Student: The target is the ribonuclease P protein component from Chloroflexota: MKRAFRLRQATDFSRVRRNGKSFPHPLVVLVALPNAEGTLRIGVSAGKAVGTAVVRNRAKRQLRASIDQLLPSLASGWDLIFLARGPIRDADFDQISTGVRSVLQRAGLLQRESAELNDRARLLH

The starting nanobody, numbered sequentially, is: QVQLQESGGGSVQPGGSLTLSCAASGYDFSGGRFGWFRQAPGKENEGVAAIWWVIGFTTYADSVKGRFTISRDNAKDTVYLRMNSLKPEDTAIYYCASSRGGGGFSGNYKYWGQGTQVTVSS

Predicted structure:
Amino acid sequence: MKRAFRLRQATDFSRVRRNGKSFPHPLVVLVALPNAEGTLRIGVSAGKAVGTAVVRNRAKRQLRASIDQLLPSLASGWDLIFLARGPIRDADFDQISTGVRSVLQRAGLLQRESAELNDRARLLH
Amino acid sequence: QVQLQESGGGSVQPGGSLTLSCAASGYDFSGGRFGWFRQAPGKENEGVAAIWWVIGFTTYADSVKGRFTISRDNAKDTVYLRMNSLKPEDTAIYYCASSRGGGGFSGNYKYWGQGTQVTVSS
């Protein structure tokens, strides 16, 4: 789960940070903004407060791995940014995963994957 | 199971106002997205307004911005569409729909009400 879900452009990060709602946790902040395209796009960021480049890259990999475990529970139509906070450098994967789940739950973004599309909506076309 | 029931439709003159209600039952609102859609005779179904229950974002079709307001009442499990400055072009059957996810009007909506008629004519 996969490069197709990545938020890649710097202008997209700025747009989401400016217009999205933030959900803080000691290890990570979620910023969420619905999109008109109906796709799921996820970005991960780690600033200088997290540490050196090596430490920041490790934090980003751990965030992506935690998010990947939850992708089946995320519906499409969102631009999401996960911002690592300084304490993440001292957190293990289970703590990071709990934090990611927590911010997604508080934002109302965790759910069972939708099984079927509404066939009646298709007929209304 | 999940049921959506619209009410509040009717006939008004141009410039008038109506408020539609969508009562929801049997639904877990966490993660829920609610939308109002409309279909005029001979036209495709189009999105009008949407609200995300928990996160609180709203979105509107360009044709209704500034005239229509979507809102919710958590205590009554009800979504509203307040329609002001109504035009003949707003004449349609209005449907309440719900699904999960963030796509505004995009993606499929899983649950649909039966519709309520709004007629704007002199």

Tutor: All structures and binding effects here are computed, not measured.

Student: The first step mutates binder glycine 103 to glutamine and asparagine 108 to proline. Gly103 grazes target Asn35, Ala36, Gly38 and Gly77; binder Asn108 has no steady contact. Should I expect binding to change?

Tutor: Yes, for the worse, the prediction says. No reliable pose emerges. Proline may distort the CDR3 loop, but neither mutation can be singled out.

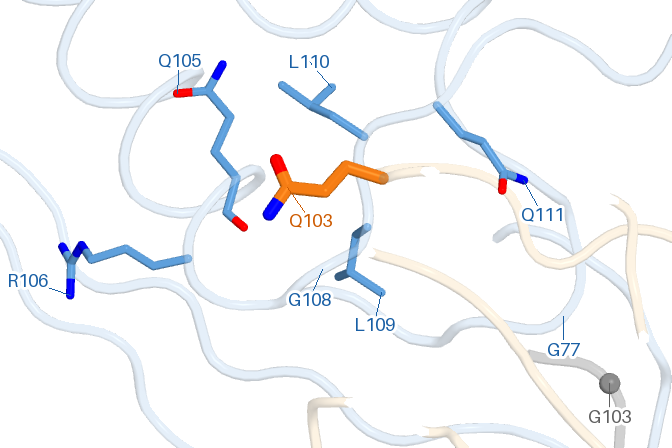
Glycine 103 to glutamine on the parent's pose, near target Gly77 and Gly108 (old side chain gray, new orange, target blue). Dashes in these pictures mark polar contacts in a single prediction; the text counts only contacts that most of the models share.

Student: Binder Phe29, in CDR1, has no steady contact. Can phenylalanine 29 to leucine out-bind the parent?

Tutor: No, it is predicted to tie, so the parent stays. Leucine also stays off the target.

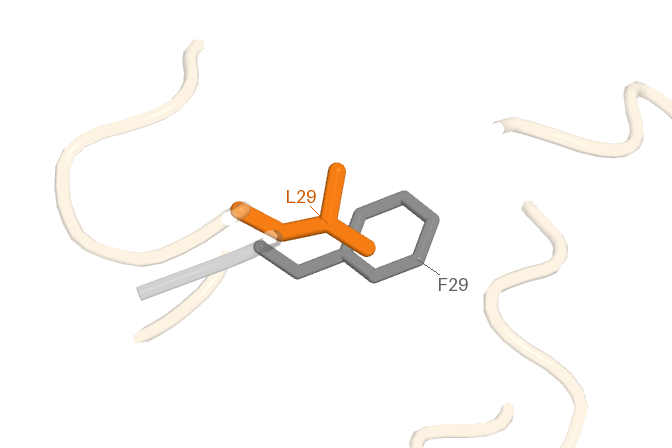
Phenylalanine 29 to leucine, with no target residue nearby.

Student: Binder Gly31 shares a backbone hydrogen bond with target Gly108. Is glycine 31 to arginine likely to gain or lose affinity?

Tutor: Likely to lose it. The pose becomes uncertain; a long, charged side chain may fit poorly so near the target's backbone.

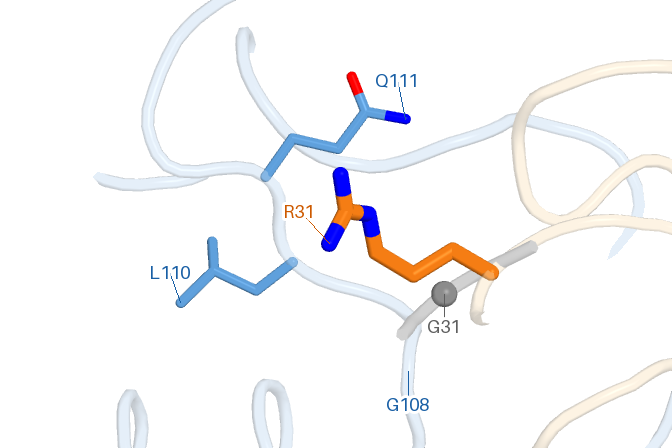
Glycine 31 to arginine, near target Gly108, Leu110 and Gln111.

Student: Binder Gly102 shares a backbone hydrogen bond with target Ser76; binder Tyr111 has no steady contact. With glycine 102 to isoleucine and tyrosine 111 to phenylalanine, is binding stronger or weaker?

Tutor: Predicted weaker, with no dependable pose. Isoleucine may crowd the backbone pairing, though its effect isn't isolated.

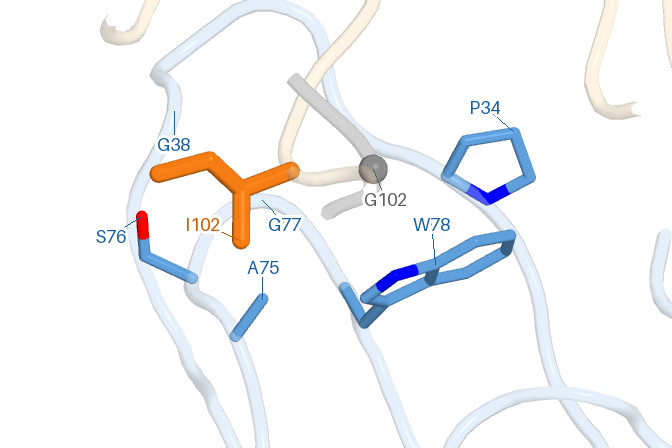
Glycine 102 to isoleucine on the parent's pose, near target Ser76 and Trp78.

Student: Binder Phe57, in CDR2, rests against target Gly20, Lys21, Leu33 and Pro34. Should phenylalanine 57 to leucine, with tyrosine 111 to isoleucine off the interface, leave binding intact?

Tutor: No, expect a change for the worse. The binder's placement is unclear. Leucine may cover that patch less fully than a ring, but either mutation could matter.

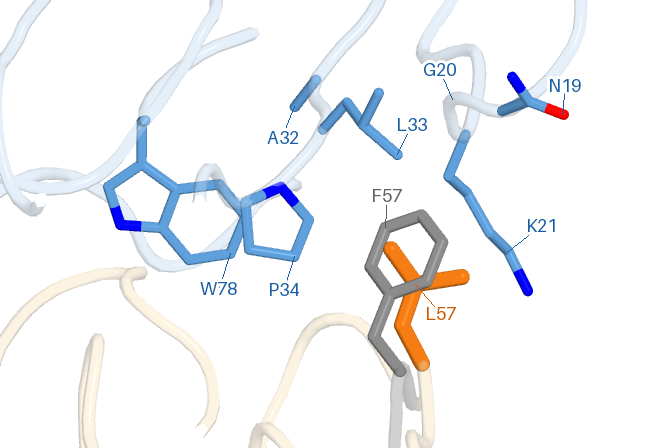
Phenylalanine 57 to leucine, near target Lys21, Leu33 and Pro34.

Student: Binder Lys110 has no lasting contact. Can lysine 110 to methionine out-bind the parent?

Tutor: No, the predictions tie. The pose shifts and methionine meets target Leu124, without evident benefit.

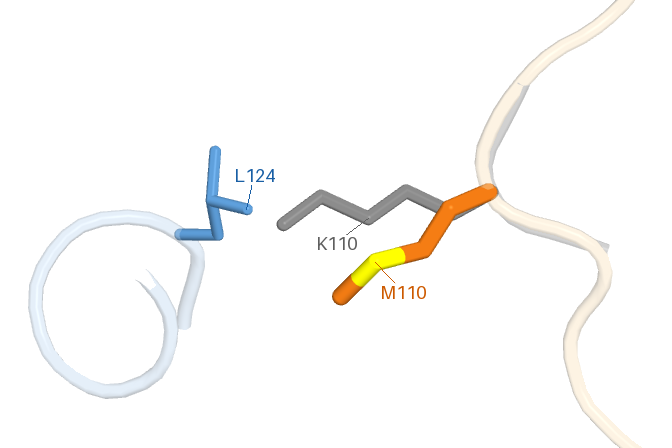
Lysine 110 to methionine beside target Leu124, with the parent laid onto the new pose.

Student: At that same non-contacting position, is lysine 110 to tyrosine likely to gain or lose affinity?

Tutor: Likely neither; predicted affinity holds, and the parent stays. Tyrosine finds no steady partner, though binder Val54 now touches target Ala107. Position 110 seems tolerant.

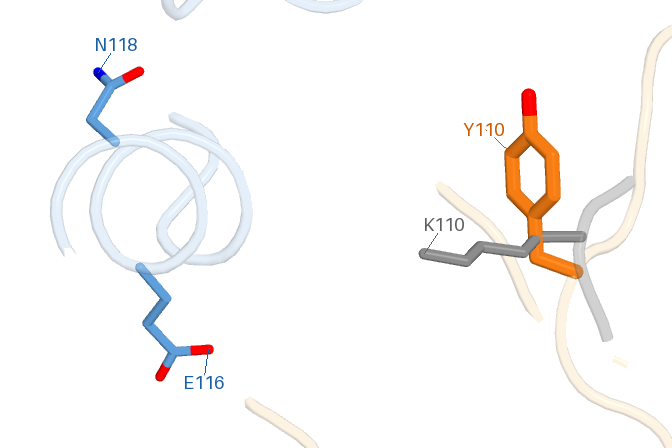
Lysine 110 to tyrosine, near target Glu116 and Asn118.

Student: Phenylalanine 57 to asparagine removes the ring from target Leu33 and Pro34, while glycine 103 to alanine alters a glancing contact. Together, stronger or weaker?

Tutor: Weaker in the prediction, with no settled pose. Small, polar asparagine probably suits that nonpolar patch poorly, although alanine may contribute.

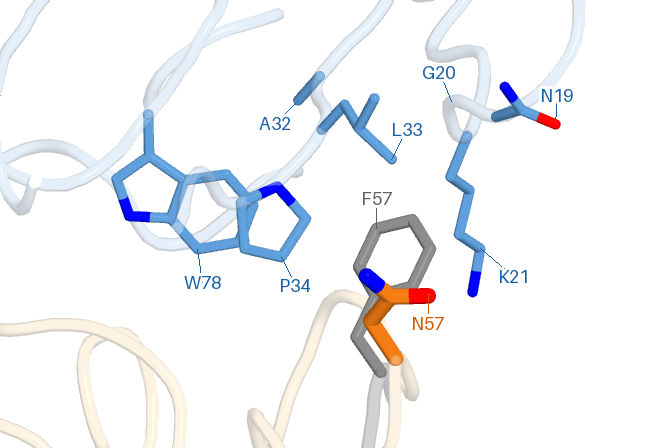
Phenylalanine 57 to asparagine, near target Leu33 and Pro34.

Student: Binder Ser30 brushes target Gly108; binder Ser99 has no steady contact. Should serine 30 to asparagine with serine 99 to glycine change binding?

Tutor: Yes, predicted binding improves, making this the parent. Asn30 lies against target Gly108 and hydrogen-bonds to target Leu110's backbone, while Gly99 stays clear. The pose shifts, and binder Ser106 loses its hydrogen bond to target Ala36. Asparagine's reach or glycine's flexibility could explain the gain.

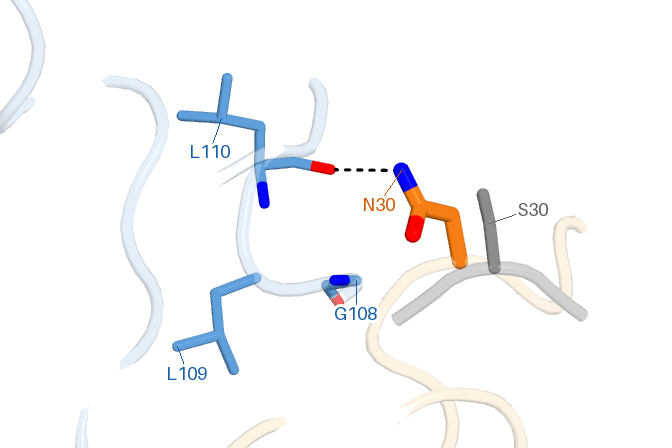
Serine 30 to asparagine, near target Gly108, Leu109 and Leu110.

Student: Binder Phe57 now also touches target Ala32 and Trp78; binder Gly101 skims target Ala75, Ser76 and Trp78. Can phenylalanine 57 to arginine with glycine 101 to tryptophan out-bind this parent?

Tutor: No, it is predicted to fall far short, without a credible pose. Charge on a nonpolar patch and bulk in a close-fitting loop are both plausible causes.

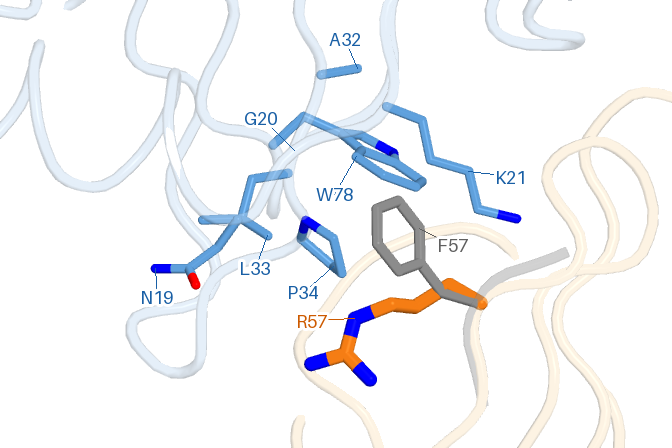
Phenylalanine 57 to arginine on the parent's pose, near target Lys21, Pro34 and Trp78.

Student: Binder Arg100 touches and hydrogen-bonds to target Gln111. Is arginine 100 to glutamate, with phenylalanine 57 to leucine on that same nonpolar patch, likely to gain or lose affinity?

Tutor: Likely to lose it. In a shifted pose, Glu100 still hydrogen-bonds to Gln111, but Leu57 reaches only target Leu33 and Pro34. Reduced packing may be responsible, or the charge reversal.

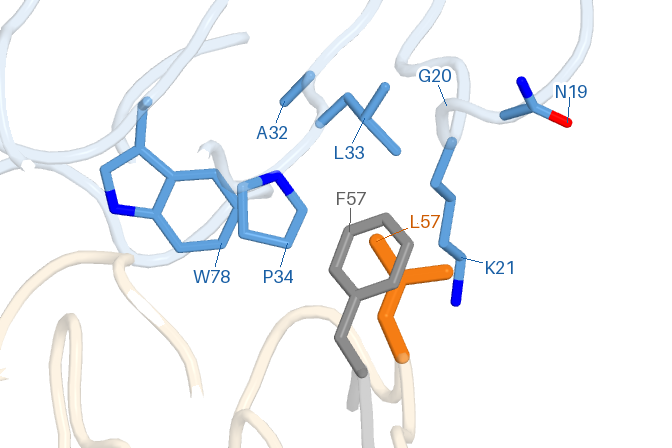
Phenylalanine 57 to leucine, near target Leu33, Pro34 and Trp78.

Student: Binder Gly103 now grazes target Asn35 and Gly77. Would glycine 103 to glutamine alone make a stronger or weaker binder?

Tutor: Predicted stronger, and it becomes the parent. Gln103 hydrogen-bonds to target Ala36's backbone and nestles against target Gly38; its amide seems suited to exposed loop backbone. The first step's loss may therefore reflect the proline or the different parent.

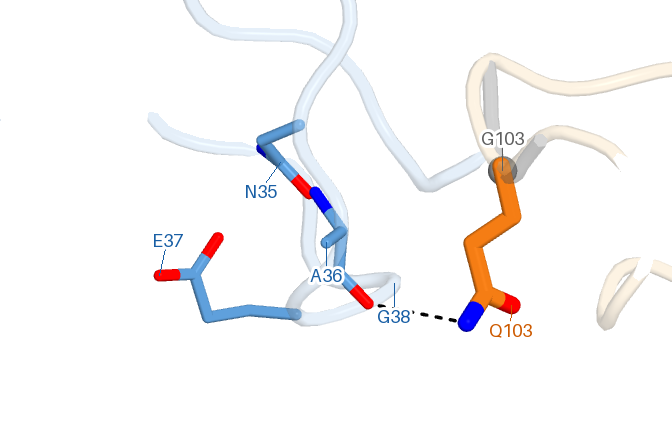
Glycine 103 to glutamine, near target Ala36 and Gly38.

Student: Binder Asp28 forms a salt bridge with target Arg112, and binder Gly31 still bonds to target Gly108. Should aspartate 28 to threonine with glycine 31 to arginine leave binding intact?

Tutor: No, expect it to be far worse. No trustworthy pose remains. Arginine already hurts alone, and losing aspartate's charge may compound that.

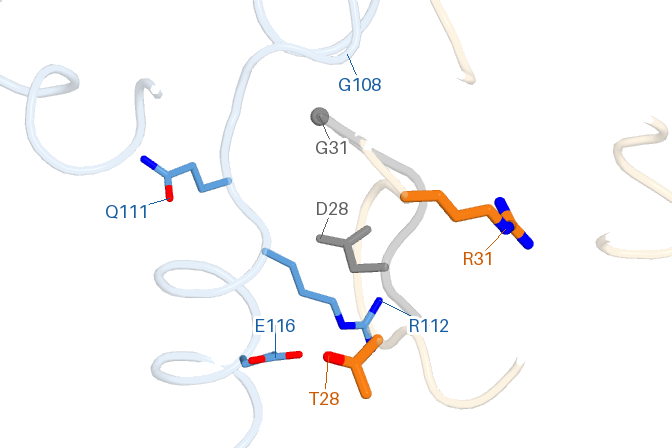
Aspartate 28 to threonine and glycine 31 to arginine on the parent's pose, near target Gly108 and Arg112.

Student: Binder Val54 sits against target Gly108, and binder Gly102 bonds to target Ser76. Can valine 54 to aspartate with glycine 102 to leucine beat the parent?

Tutor: No, predicted binding falls far short, and the pose is unresolved. Burying a charge or crowding the backbone pairing could each explain it.

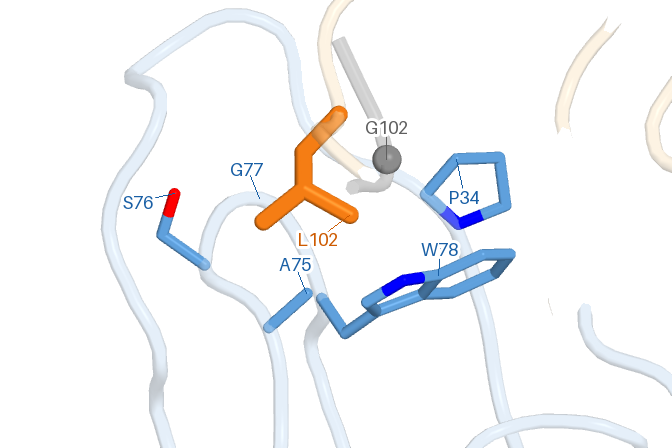
Glycine 102 to leucine on the parent's pose, near target Ser76 and Trp78.

Student: Binder Phe29 still lacks steady contact. Is phenylalanine 29 to leucine likely to gain or lose affinity in this parent?

Tutor: Likely to lose a great deal, despite the earlier tie. Leucine stays off the target, but binder Asp28 loses its salt bridge and binder Ile55 its contact with target Ala107. The ring may support CDR1 in this parent's pose.

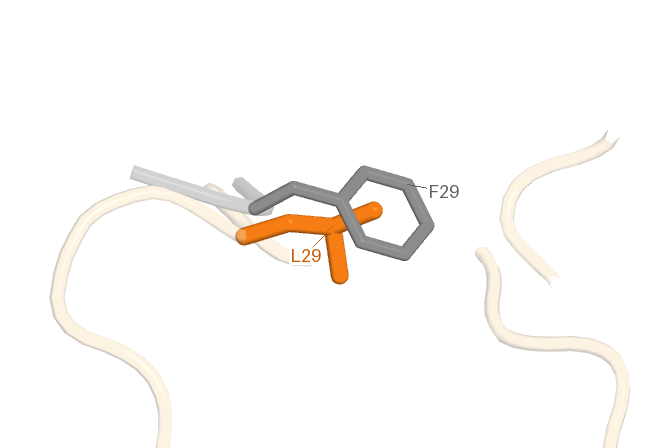
Phenylalanine 29 to leucine, with no target residue close enough to draw.

Student: Take valine 54 to histidine, against target Gly108, with glycine 102 to valine, at the bond to target Ser76. Stronger or weaker?

Tutor: Far weaker by prediction, with no convincing pose. Every bulkier replacement of Gly102 accompanies a loss, suggesting little room, though none is tested alone.

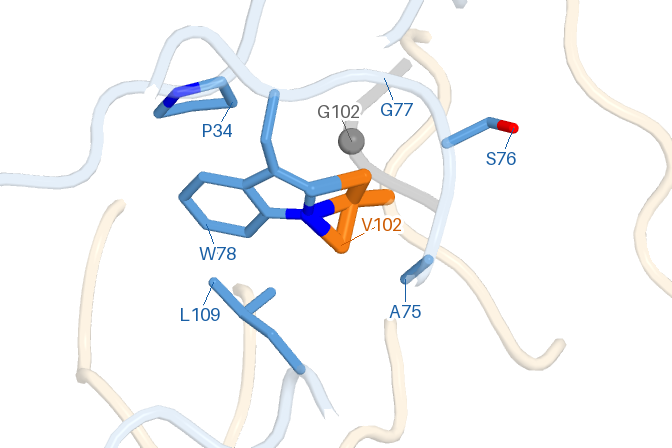
Glycine 102 to valine, near target Ser76, Gly77 and Trp78.

Student: Binder Trp52 and Phe57 both touch target Trp78, with Phe57 also covering target Gly20, Lys21, Leu33 and Pro34. Should tryptophan 52 to tyrosine with phenylalanine 57 to asparagine change binding?

Tutor: Yes, a large loss is predicted, and the binder cannot be placed reliably. Shrinking both side chains probably strips away nonpolar packing.

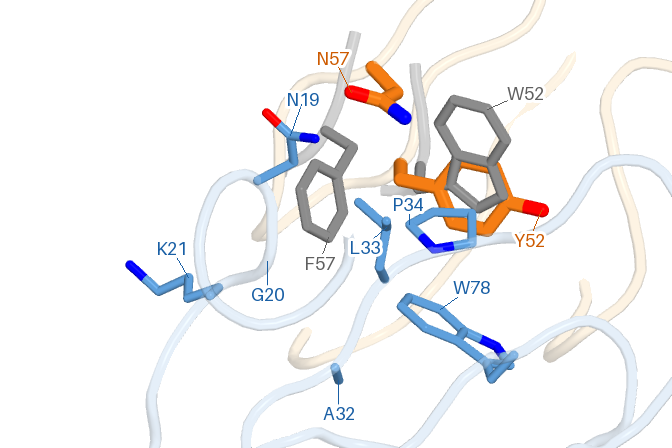
Tryptophan 52 to tyrosine and phenylalanine 57 to asparagine, near target Pro34 and Trp78.

Student: Binder Gly31 retains its backbone bond to target Gly108; binder Phe105 has no steady contact. Can glycine 31 to serine with phenylalanine 105 to leucine out-bind the parent?

Tutor: Yes, it is predicted to, and both mutations are kept. Ser31 loses that bond and only brushes target Gly108 through Gln111, Leu105 stays clear, and binder Asp28 loses its salt bridge. These contacts don't explain the gain.

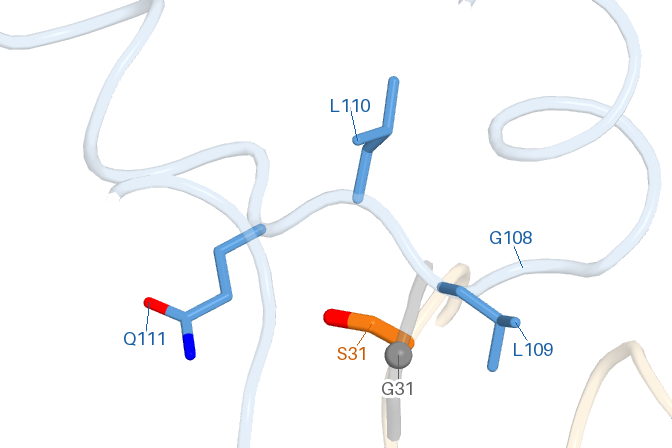
Glycine 31 to serine, near target Gly108 through Gln111.

Student: Which design is best overall?

Tutor: That one, carrying Asn30, Ser31, Gly99, Gln103 and Leu105. It has a confidently modelled interface and is predicted to bind far better than the start: QVQLQESGGGSVQPGGSLTLSCAASGYDFNSGRFGWFRQAPGKENEGVAAIWWVIGFTTYADSVKGRFTISRDNAKDTVYLRMNSLKPEDTAIYYCASGRGGQGLSGNYKYWGQGTQVTVSS

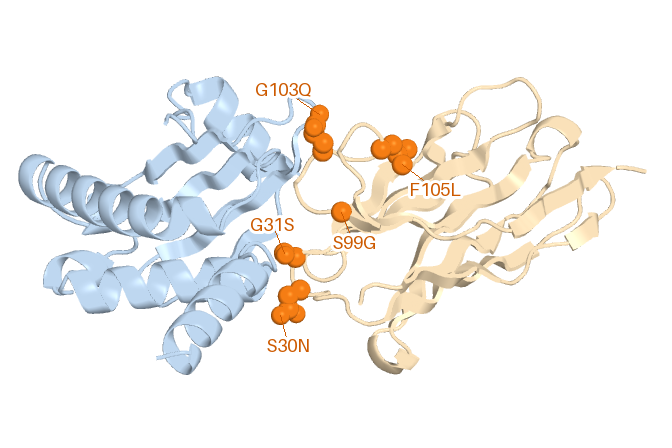
The final complex, target pale blue and binder pale orange, with mutated side chains as orange spheres.

Student: What does this target want from a binder?

Tutor: The predictions favor a nonpolar CDR2. Binder Trp52 and Phe57 set aromatic rings against target Pro34 and Trp78, and binder Val54 meets target Gly108. Binder Ile55, never varied, touches target Phe23 and Trp78 and makes a backbone hydrogen bond to target Lys21.

Around that core, they favor polar side chains that reach loop backbone: binder Gln103 to target Ala36, the only isolated gain, and binder Asp28 to target Arg112. Binder Arg100 rests on target Gln111, while tiny Gly102 pairs with target Ser76. Binder Asn30 with Gly99, and Ser31 with Leu105, are supported only as pairs.

In the binder, they disfavor arginine at 31 and, judging from paired mutations, bulk at 102 or losing the ring at 57. They also favor keeping Phe29: a residue outside the interface can seem dispensable in one parent and matter greatly in another.